Interviewer: The target is a DUF6673 domain-containing protein from Ruminococcus.

Target sequence: MVINGVNLPDIDVADALVMERYEHAHDNVAKAMNDLQPEGKRQSELIRAQCTAVFNFFDEVFGDGTAKKVFGETVNLTTCINAYEDVIKAVNAFGSKLGSMYKSRAIAMNNNHRGKRHKQYNHYKKTLKPATK

Starting minibinder: MSLREKFKQIIAYMDLRMELATVMIILVEVIEENGPAEEAEKLYDKAEEIADEIIEKFGDEMDEEDKKSLKKARKETKELYEKYIKEKKQ

Co-folded model of the target and the binder:
Amino acid sequence: MVINGVNLPDIDVADALVMERYEHAHDNVAKAMNDLQPEGKRQSELIRAQCTAVFNFFDEVFGDGTAKKVFGETVNLTTCINAYEDVIKAVNAFGSKLGSMYKSRAIAMNNNHRGKRHKQYNHYKKTLKPATK
Amino acid sequence: MSLREKFKQIIAYMDLRMELATVMIILVEVIEENGPAEEAEKLYDKAEEIADEIIEKFGDEMDEEDKKSLKKARKETKELYEKYIKEKKQ
């Protein structure tokens, strides 16, 4: 994907480790924004705090040094917000989330062999409790 | 709207899109494992509730590509769910 004019790897939505990293990075952005108290801060401090949350997102998702590559020395809130949004759009657009996840599950089930799946299904039946609670 | 509020809005949008994806995956799991129709119904209803909330809160700000990806996901989920419920209740 191209983010702020920089080529970054596509996010493999079928890879559990990749998606865990993406989700965790998003949760950290949300936490940073929720923890940010605007009272008593100058506008420059608020800009830096928010941009730092985006820098950390890029480094977590794509690897150390990514934010430096994408943003250079620039600390611009508009640029950071747009780059963050573009990653989200790219993840949503790389295919239906349902379709990609269904394909990944089909591959995983085949790799676990049919015998294992049959045995697990029989065990599940014996120990089944309502899942709605 | 301030840039800080715009950023919070994008975060909230992302939260709902991730929650929708999770509910849709769990629904697919229930269907693939021939799970109870009542459980599939609850998950489908929850998925539609989240999708409606996304459109209500963010529909005016979603670009055409986002609208298209959401619409495709909802259509595929609906077709899968309706086929399963029809088969399960025969």

Designer: All structures and binding outcomes here come from prediction, not measurement.

Interviewer: What does Lys83Phe do in the binder's third helix, where the lysine has no steady target contact?

Designer: It outperforms the starting design in silico and becomes the incumbent. Phe83 rests against the target's Ile107 and Asn110, probably burying surface that a flexible, charged lysine leaves exposed. The pose also shifts, bringing binder Glu32 against target Ala106 and Met109, so the ring's own contacts may be only part of the gain.

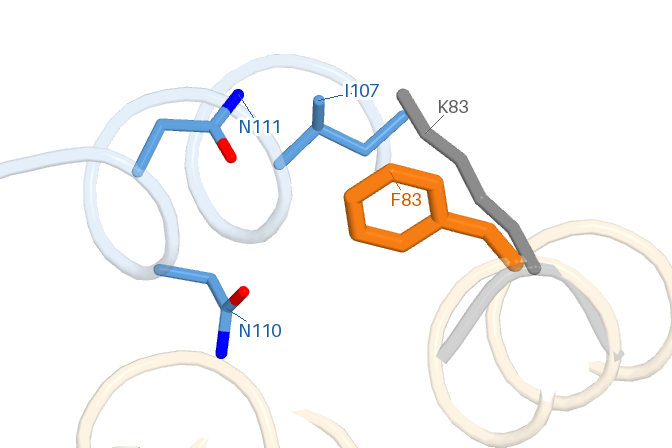
Lys83Phe near target Ile107, Asn110 and Asn111, with the old binder laid onto the new pose, the old side chain gray, the new one orange and target residues blue. Dashes in these pictures mark polar contacts in a single prediction; the text follows the consensus of the predictions, so the two can differ.

Interviewer: Binder Glu33, in the first helix, lies against target Tyr121. How does Glu33Asp fare?

Designer: Predicted binding is about the same, so the incumbent stays. The shorter aspartate leaves Tyr121 and only grazes target His113, suggesting that the tyrosine contact contributes little.

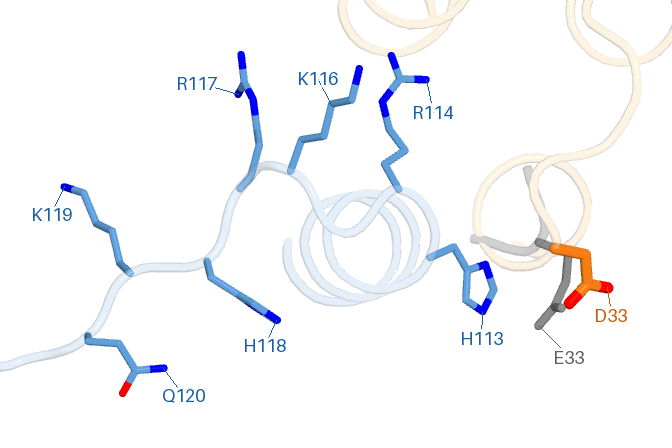
Glu33Asp with target residues including His113, Arg114 and His118.

Interviewer: And Phe7Asn? That first-helix ring sits among the target's Val29, Met33, Gln50, Val54, Ile81 and Tyr84.

Designer: The variant is predicted to bind far more weakly and is dropped. No reliable pose emerges. A small polar amide presumably cannot fill the largely hydrophobic pocket that the ring occupies.

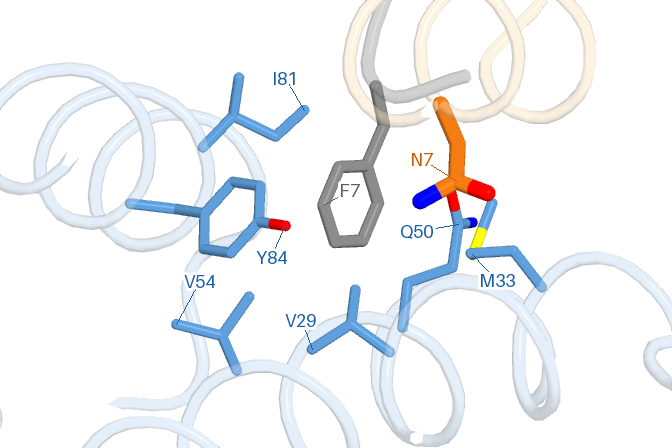
Phe7Asn, laid onto the earlier pose, with target Val29, Met33, Val54, Ile81 and Tyr84.

Interviewer: What about Met14Val + Glu33Lys + Glu65Tyr? Binder Met14 touches target Tyr22, His26, Tyr84 and Ile88, Glu33 meets Tyr121, and Glu65 brushes Ala93.

Designer: It performs on a par with the incumbent in silico and is not kept. Val14 retains only target His26 and Ile88, Lys33 finds no lasting partner, and Tyr65 leans on target Lys89. The methionine may be dispensable, though gains and losses could be cancelling.

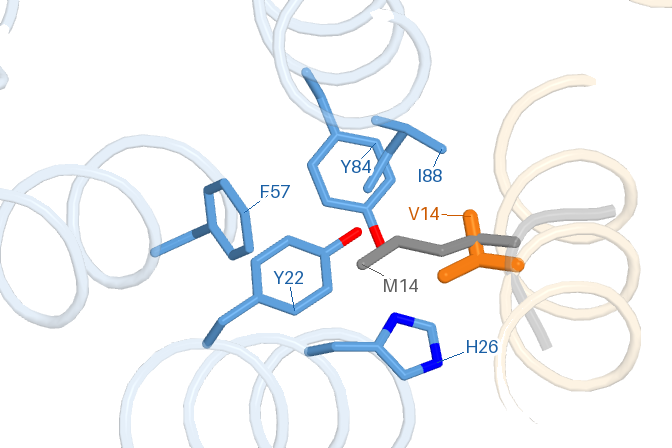
Met14Val with target Tyr22, His26, Tyr84 and Ile88.

Interviewer: Take Phe7Asp + Tyr84Trp. Binder Phe7 fills that pocket, while the binder's own Tyr84, in the third helix, contacts target Asn110.

Designer: This is a much poorer predicted binder, with no dependable pose, and the incumbent stands. Burying a carboxylate among hydrophobic side chains is costly, and the asparagine result suggests that losing Phe7 could suffice. The tryptophan's effect cannot be separated out.

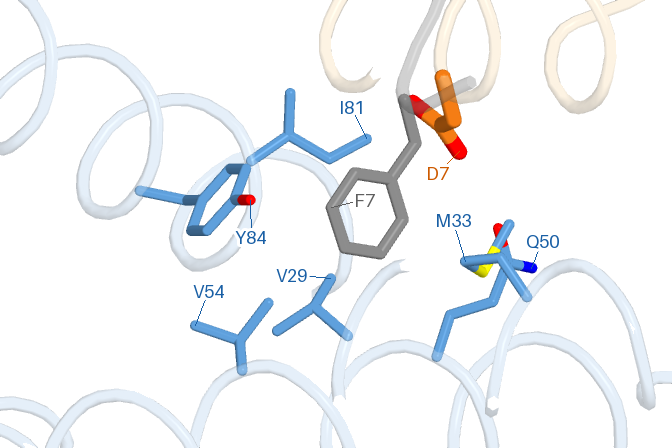
Phe7Asp, laid onto the earlier pose, with target Val29, Met33, Val54, Ile81 and Tyr84.

Interviewer: Binder Ala73, in the third helix, only skims target Ser96. What happens with Ala73Gly?

Designer: Expected binding hardly changes, and the alanine stays. Gly73 has no stable contact, while binder Glu76 gains a hydrogen bond to the backbone of target Ser100. The methyl group seems to add little at the interface.

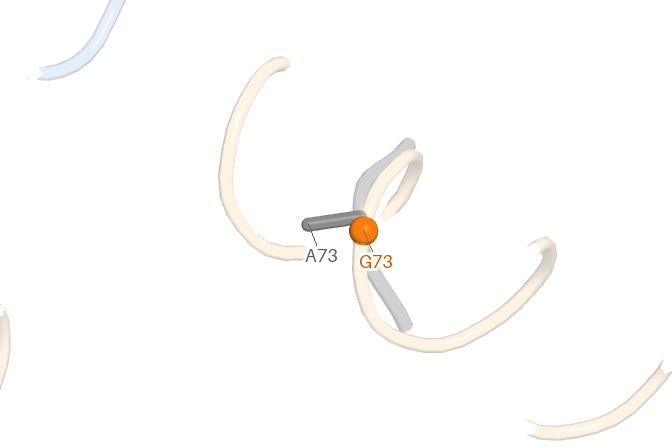
Ala73Gly, with no target residue near enough to draw.

Interviewer: How about Ile11Val + Glu32Ala + Glu76Asp? Binder Ile11 touches target Val29, Ala30, Met33 and Tyr84. Glu32 forms a salt bridge with target Arg105 and lies on Ala106 and Met109. Glu76 sits against target Gly99 and Ser100, hydrogen-bonding to the serine.

Designer: The combination is predicted to bind more tightly, and all three substitutions enter the incumbent. Val11 keeps target Ala30 and Tyr84, and Ala32 keeps Ala106 and Met109 without the salt bridge. Asp76 holds its earlier contacts, adding a hydrogen bond to the target's Ser100 backbone and a salt bridge with Lys103. The shorter acid may fit that polar patch better, but no substitution can be credited alone.

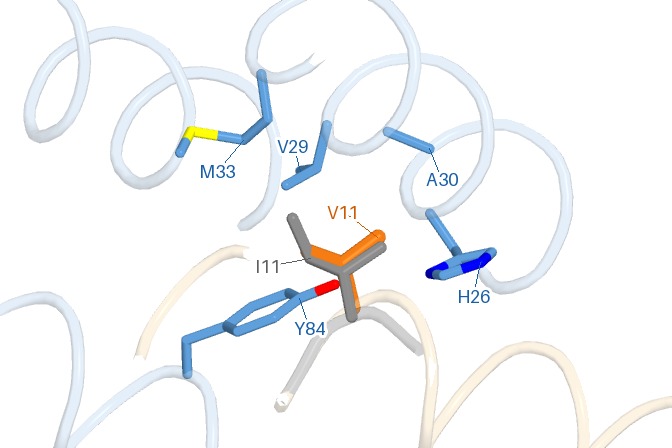
Ile11Val with target Val29, Ala30, Met33 and Tyr84.

Interviewer: Near the end of the first helix, binder Ile31 hydrogen-bonds through its backbone to target Asn110. What does Ile31Leu give?

Designer: A poorer predicted binder, so it is set aside. Leu31 has no steady contact, binder Ala32 comes off target Ala106 and Met109, and binder Asn34 loses its hydrogen bond to Asn110. Isoleucine's shape may help position this whole stretch.

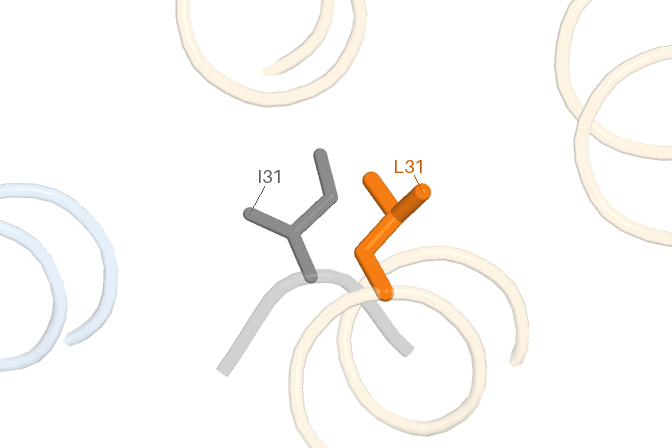
Ile31Leu, with no target residue close enough to show.

Interviewer: And Ile31Lys, replacing the same isoleucine with its backbone bond to target Asn110?

Designer: It underperforms the incumbent in silico, and isoleucine remains. Lys31 touches target Ala106 and hydrogen-bonds to its backbone, yet the same contacts of binder Ala32 and Asn34 disappear. Since hydrophobic and charged replacements share those losses, the likely need is isoleucine's particular branched shape.

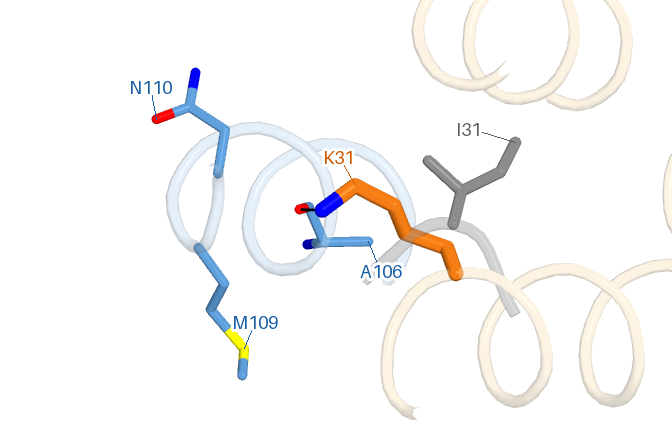
Ile31Lys with target Ala106, Met109 and Asn110.

Interviewer: Consider Val11Gln + Pro36Trp + Phe83His. Binder Val11 contacts target Ala30 and Tyr84, Pro36 sits in a loop without a regular partner, and Phe83 meets target Ile107 and Asn110.

Designer: This one is expected to be a far weaker binder and is discarded. Gln11 hydrogen-bonds to target His26 and Tyr84, His83 keeps Ile107 and bonds to Asn111, and Trp36 stays unengaged. Meanwhile binder Arg4 loses target Pro38 and Gln50, and Phe7 loses Val29. The new hydrogen bonds may not repay putting polar groups at hydrophobic contacts, though replacing the loop proline could also matter.

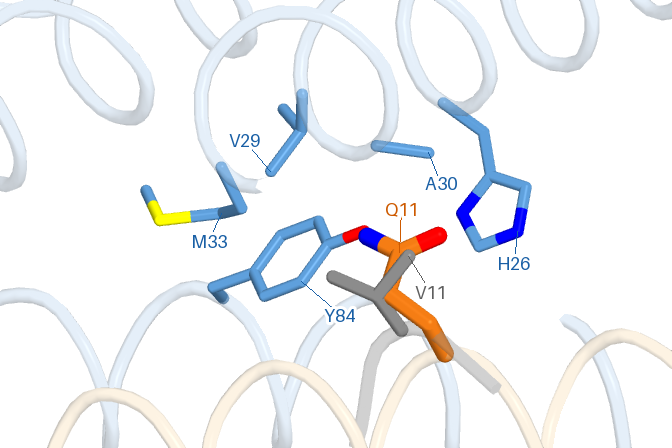
Val11Gln with target His26, Val29, Ala30 and Tyr84.

Interviewer: What comes of Ala32Thr + Glu39Arg + Asp66Leu? Binder Ala32 lies on target Ala106 and Met109, Glu39 in the second helix has no steady contact, and Asp66 in the third touches target Lys89.

Designer: Binding is predicted to be weaker, so none is kept. Thr32 retains target Met109 and makes a backbone hydrogen bond to His113, but loses Ala106. Arg39 stays free, and Leu66 still touches Lys89. Binder Arg17 also leaves target Asn92. Extra bulk at position 32 or the lost acid beside Lys89 might be responsible.

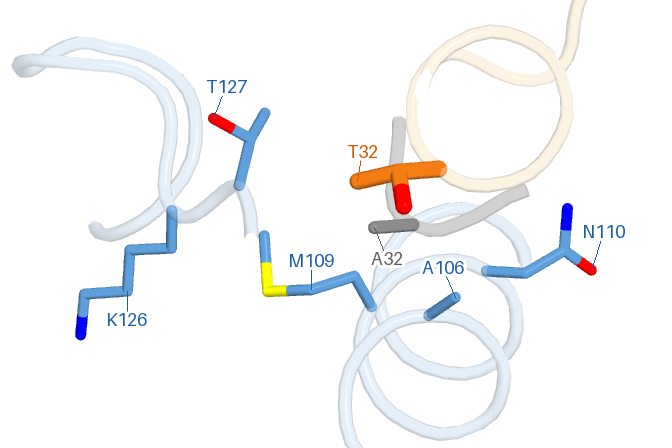
Ala32Thr with target Ala106, Met109 and Asn110.

Interviewer: Then Lys6Arg + Glu29Asn + Glu79Gly? Binder Lys6 grazes target Ile81 and Asn82, Glu29 has no lasting contact, and Glu79 forms a salt bridge with target Lys103.

Designer: There is no clear change in predicted binding, and the incumbent holds. Arg6 lies on target Ile81, hydrogen-bonds to Asn82 and pairs with Glu85, while Asn29 remains unengaged. But target Lys103 loses its salt bridges to both binder positions 79 and 76. The gains at one end may offset the losses at the other.

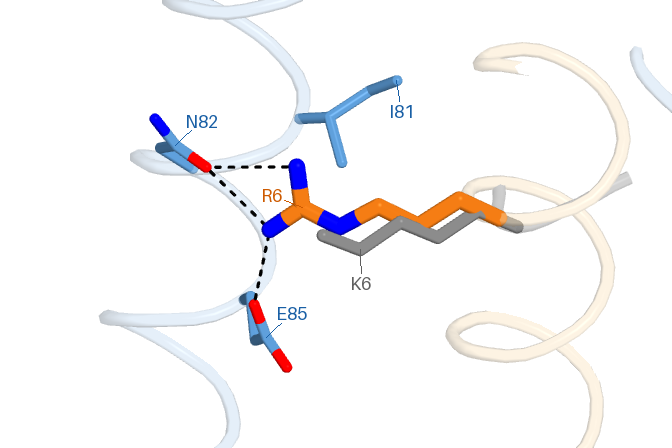
Lys6Arg with target Ile81, Asn82 and Glu85.

Interviewer: In the binder's first helix, Arg17 rests on target Asn92 and Ala21 has no stable contact. How does Arg17Met + Ala21Gln do?

Designer: It underperforms by a wide margin in silico and is dropped. Met17 still touches target Asn92, and Gln21 hydrogen-bonds to it. Elsewhere, binder Val11 loses target Tyr84, Lys72 loses Ser96, and Asp76 loses its bond to the Ser100 backbone. The larger residue at 21 may disturb how the helices sit, but the contacts do not readily explain so large a fall.

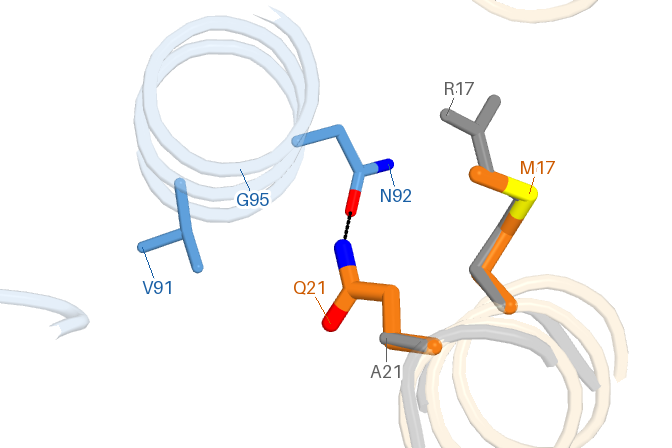
Arg17Met + Ala21Gln with target Val91, Asn92 and Gly95.

Interviewer: What of Lys6Gln, given the binder lysine's light touch on target Ile81 and Asn82?

Designer: It is about as good a predicted binder as the incumbent, which stays. Gln6 makes no steady contact, so this edge position probably contributes little as lysine or glutamine.

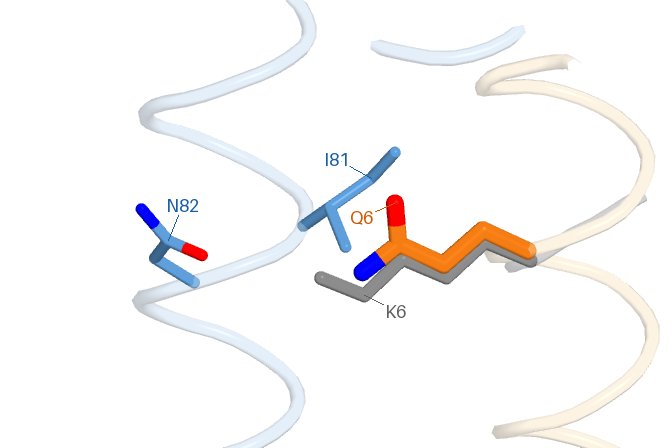
Lys6Gln with target Ile81 and Asn82.

Interviewer: And Glu38Asp, in the binder's second helix, where the glutamate has no regular target partner?

Designer: The two are level in silico, so Glu38 remains. Aspartate finds no partner either and keeps the charge, which likely leaves the interface undisturbed.

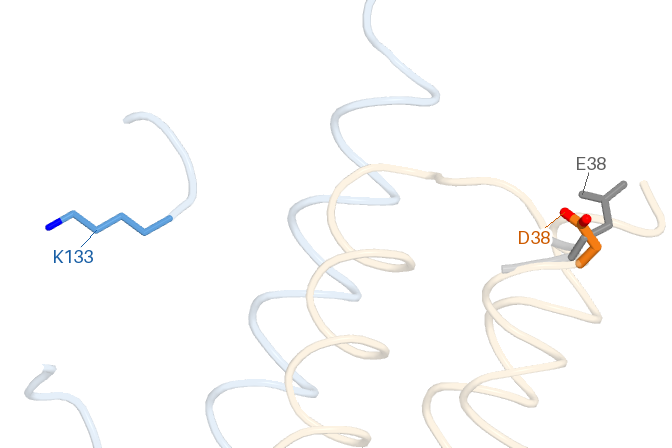
Glu38Asp with target Lys133.

Interviewer: How does Met14Gly + Glu87Lys fare? Binder Met14 contacts target Tyr22, His26, Tyr84 and Ile88, and Glu87, in the third helix, forms a salt bridge with target Arg114.

Designer: The pair is expected to be a stronger binder and becomes the incumbent. Gly14 only brushes target His26 and Ile88, and Lys87 hydrogen-bonds to target Asn111 in place of the salt bridge. Binder Tyr13 now reaches target Ile88, and Val11 and Ser69 gain backbone hydrogen bonds to target His26 and Ser96, respectively. Removing the methionine may let the helix settle closer, although valine there brought no net gain in its combination, and Lys87 could equally be responsible.

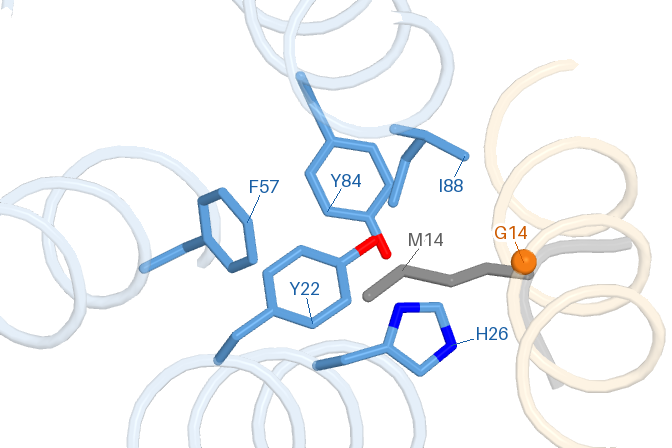
Met14Gly with target Tyr22, His26, Tyr84 and Ile88.

Interviewer: Which design comes out best overall?

Designer: The one carrying Ile11Val + Met14Gly + Glu32Ala + Glu76Asp + Lys83Phe + Glu87Lys. It is a far better predicted binder than the start, with a confidently modelled interface.

Final sequence: MSLREKFKQIVAYGDLRMELATVMIILVEVIAENGPAEEAEKLYDKAEEIADEIIEKFGDEMDEEDKKSLKKARKDTKELYEFYIKKKKQ

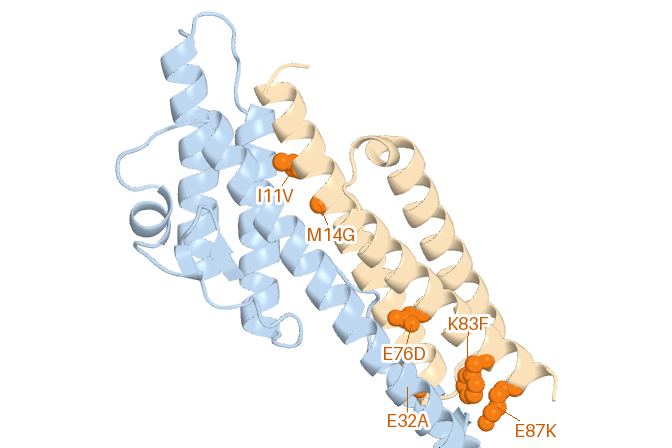
The whole final complex, with the target pale blue, the binder pale orange and side chains that differ from the start as orange spheres.

Interviewer: So what does this target want from a binder?

Designer: The predictions favor a large hydrophobic anchor at binder position 7, where phenylalanine fills the pocket around target Val29, Met33, Val54, Ile81 and Tyr84. At the other end, they favor Phe83 against target Ile107 and Asn110, and Ile31, which appears to keep its neighbours on target Ala106, Met109 and Asn110.

Small side chains at binder positions 11, 14 and 32, and Lys87 by target Asn111, are favored too, though only as parts of combinations. Binder Asp76 and Glu79 supply acids for target Lys103, with Asp76 also bonding to Ser100. Binder positions 6, 33, 38 and 73 look tolerant of the changes tried.

The predictions argue against small polar or charged residues at binder position 7, and against leucine or lysine at 31. Less certainly, they disfavor polar replacements at 11 and 83, and changing Arg17 and Ala21 together. A new hydrogen bond is no guarantee of tighter predicted binding, especially when neighbouring packing is lost.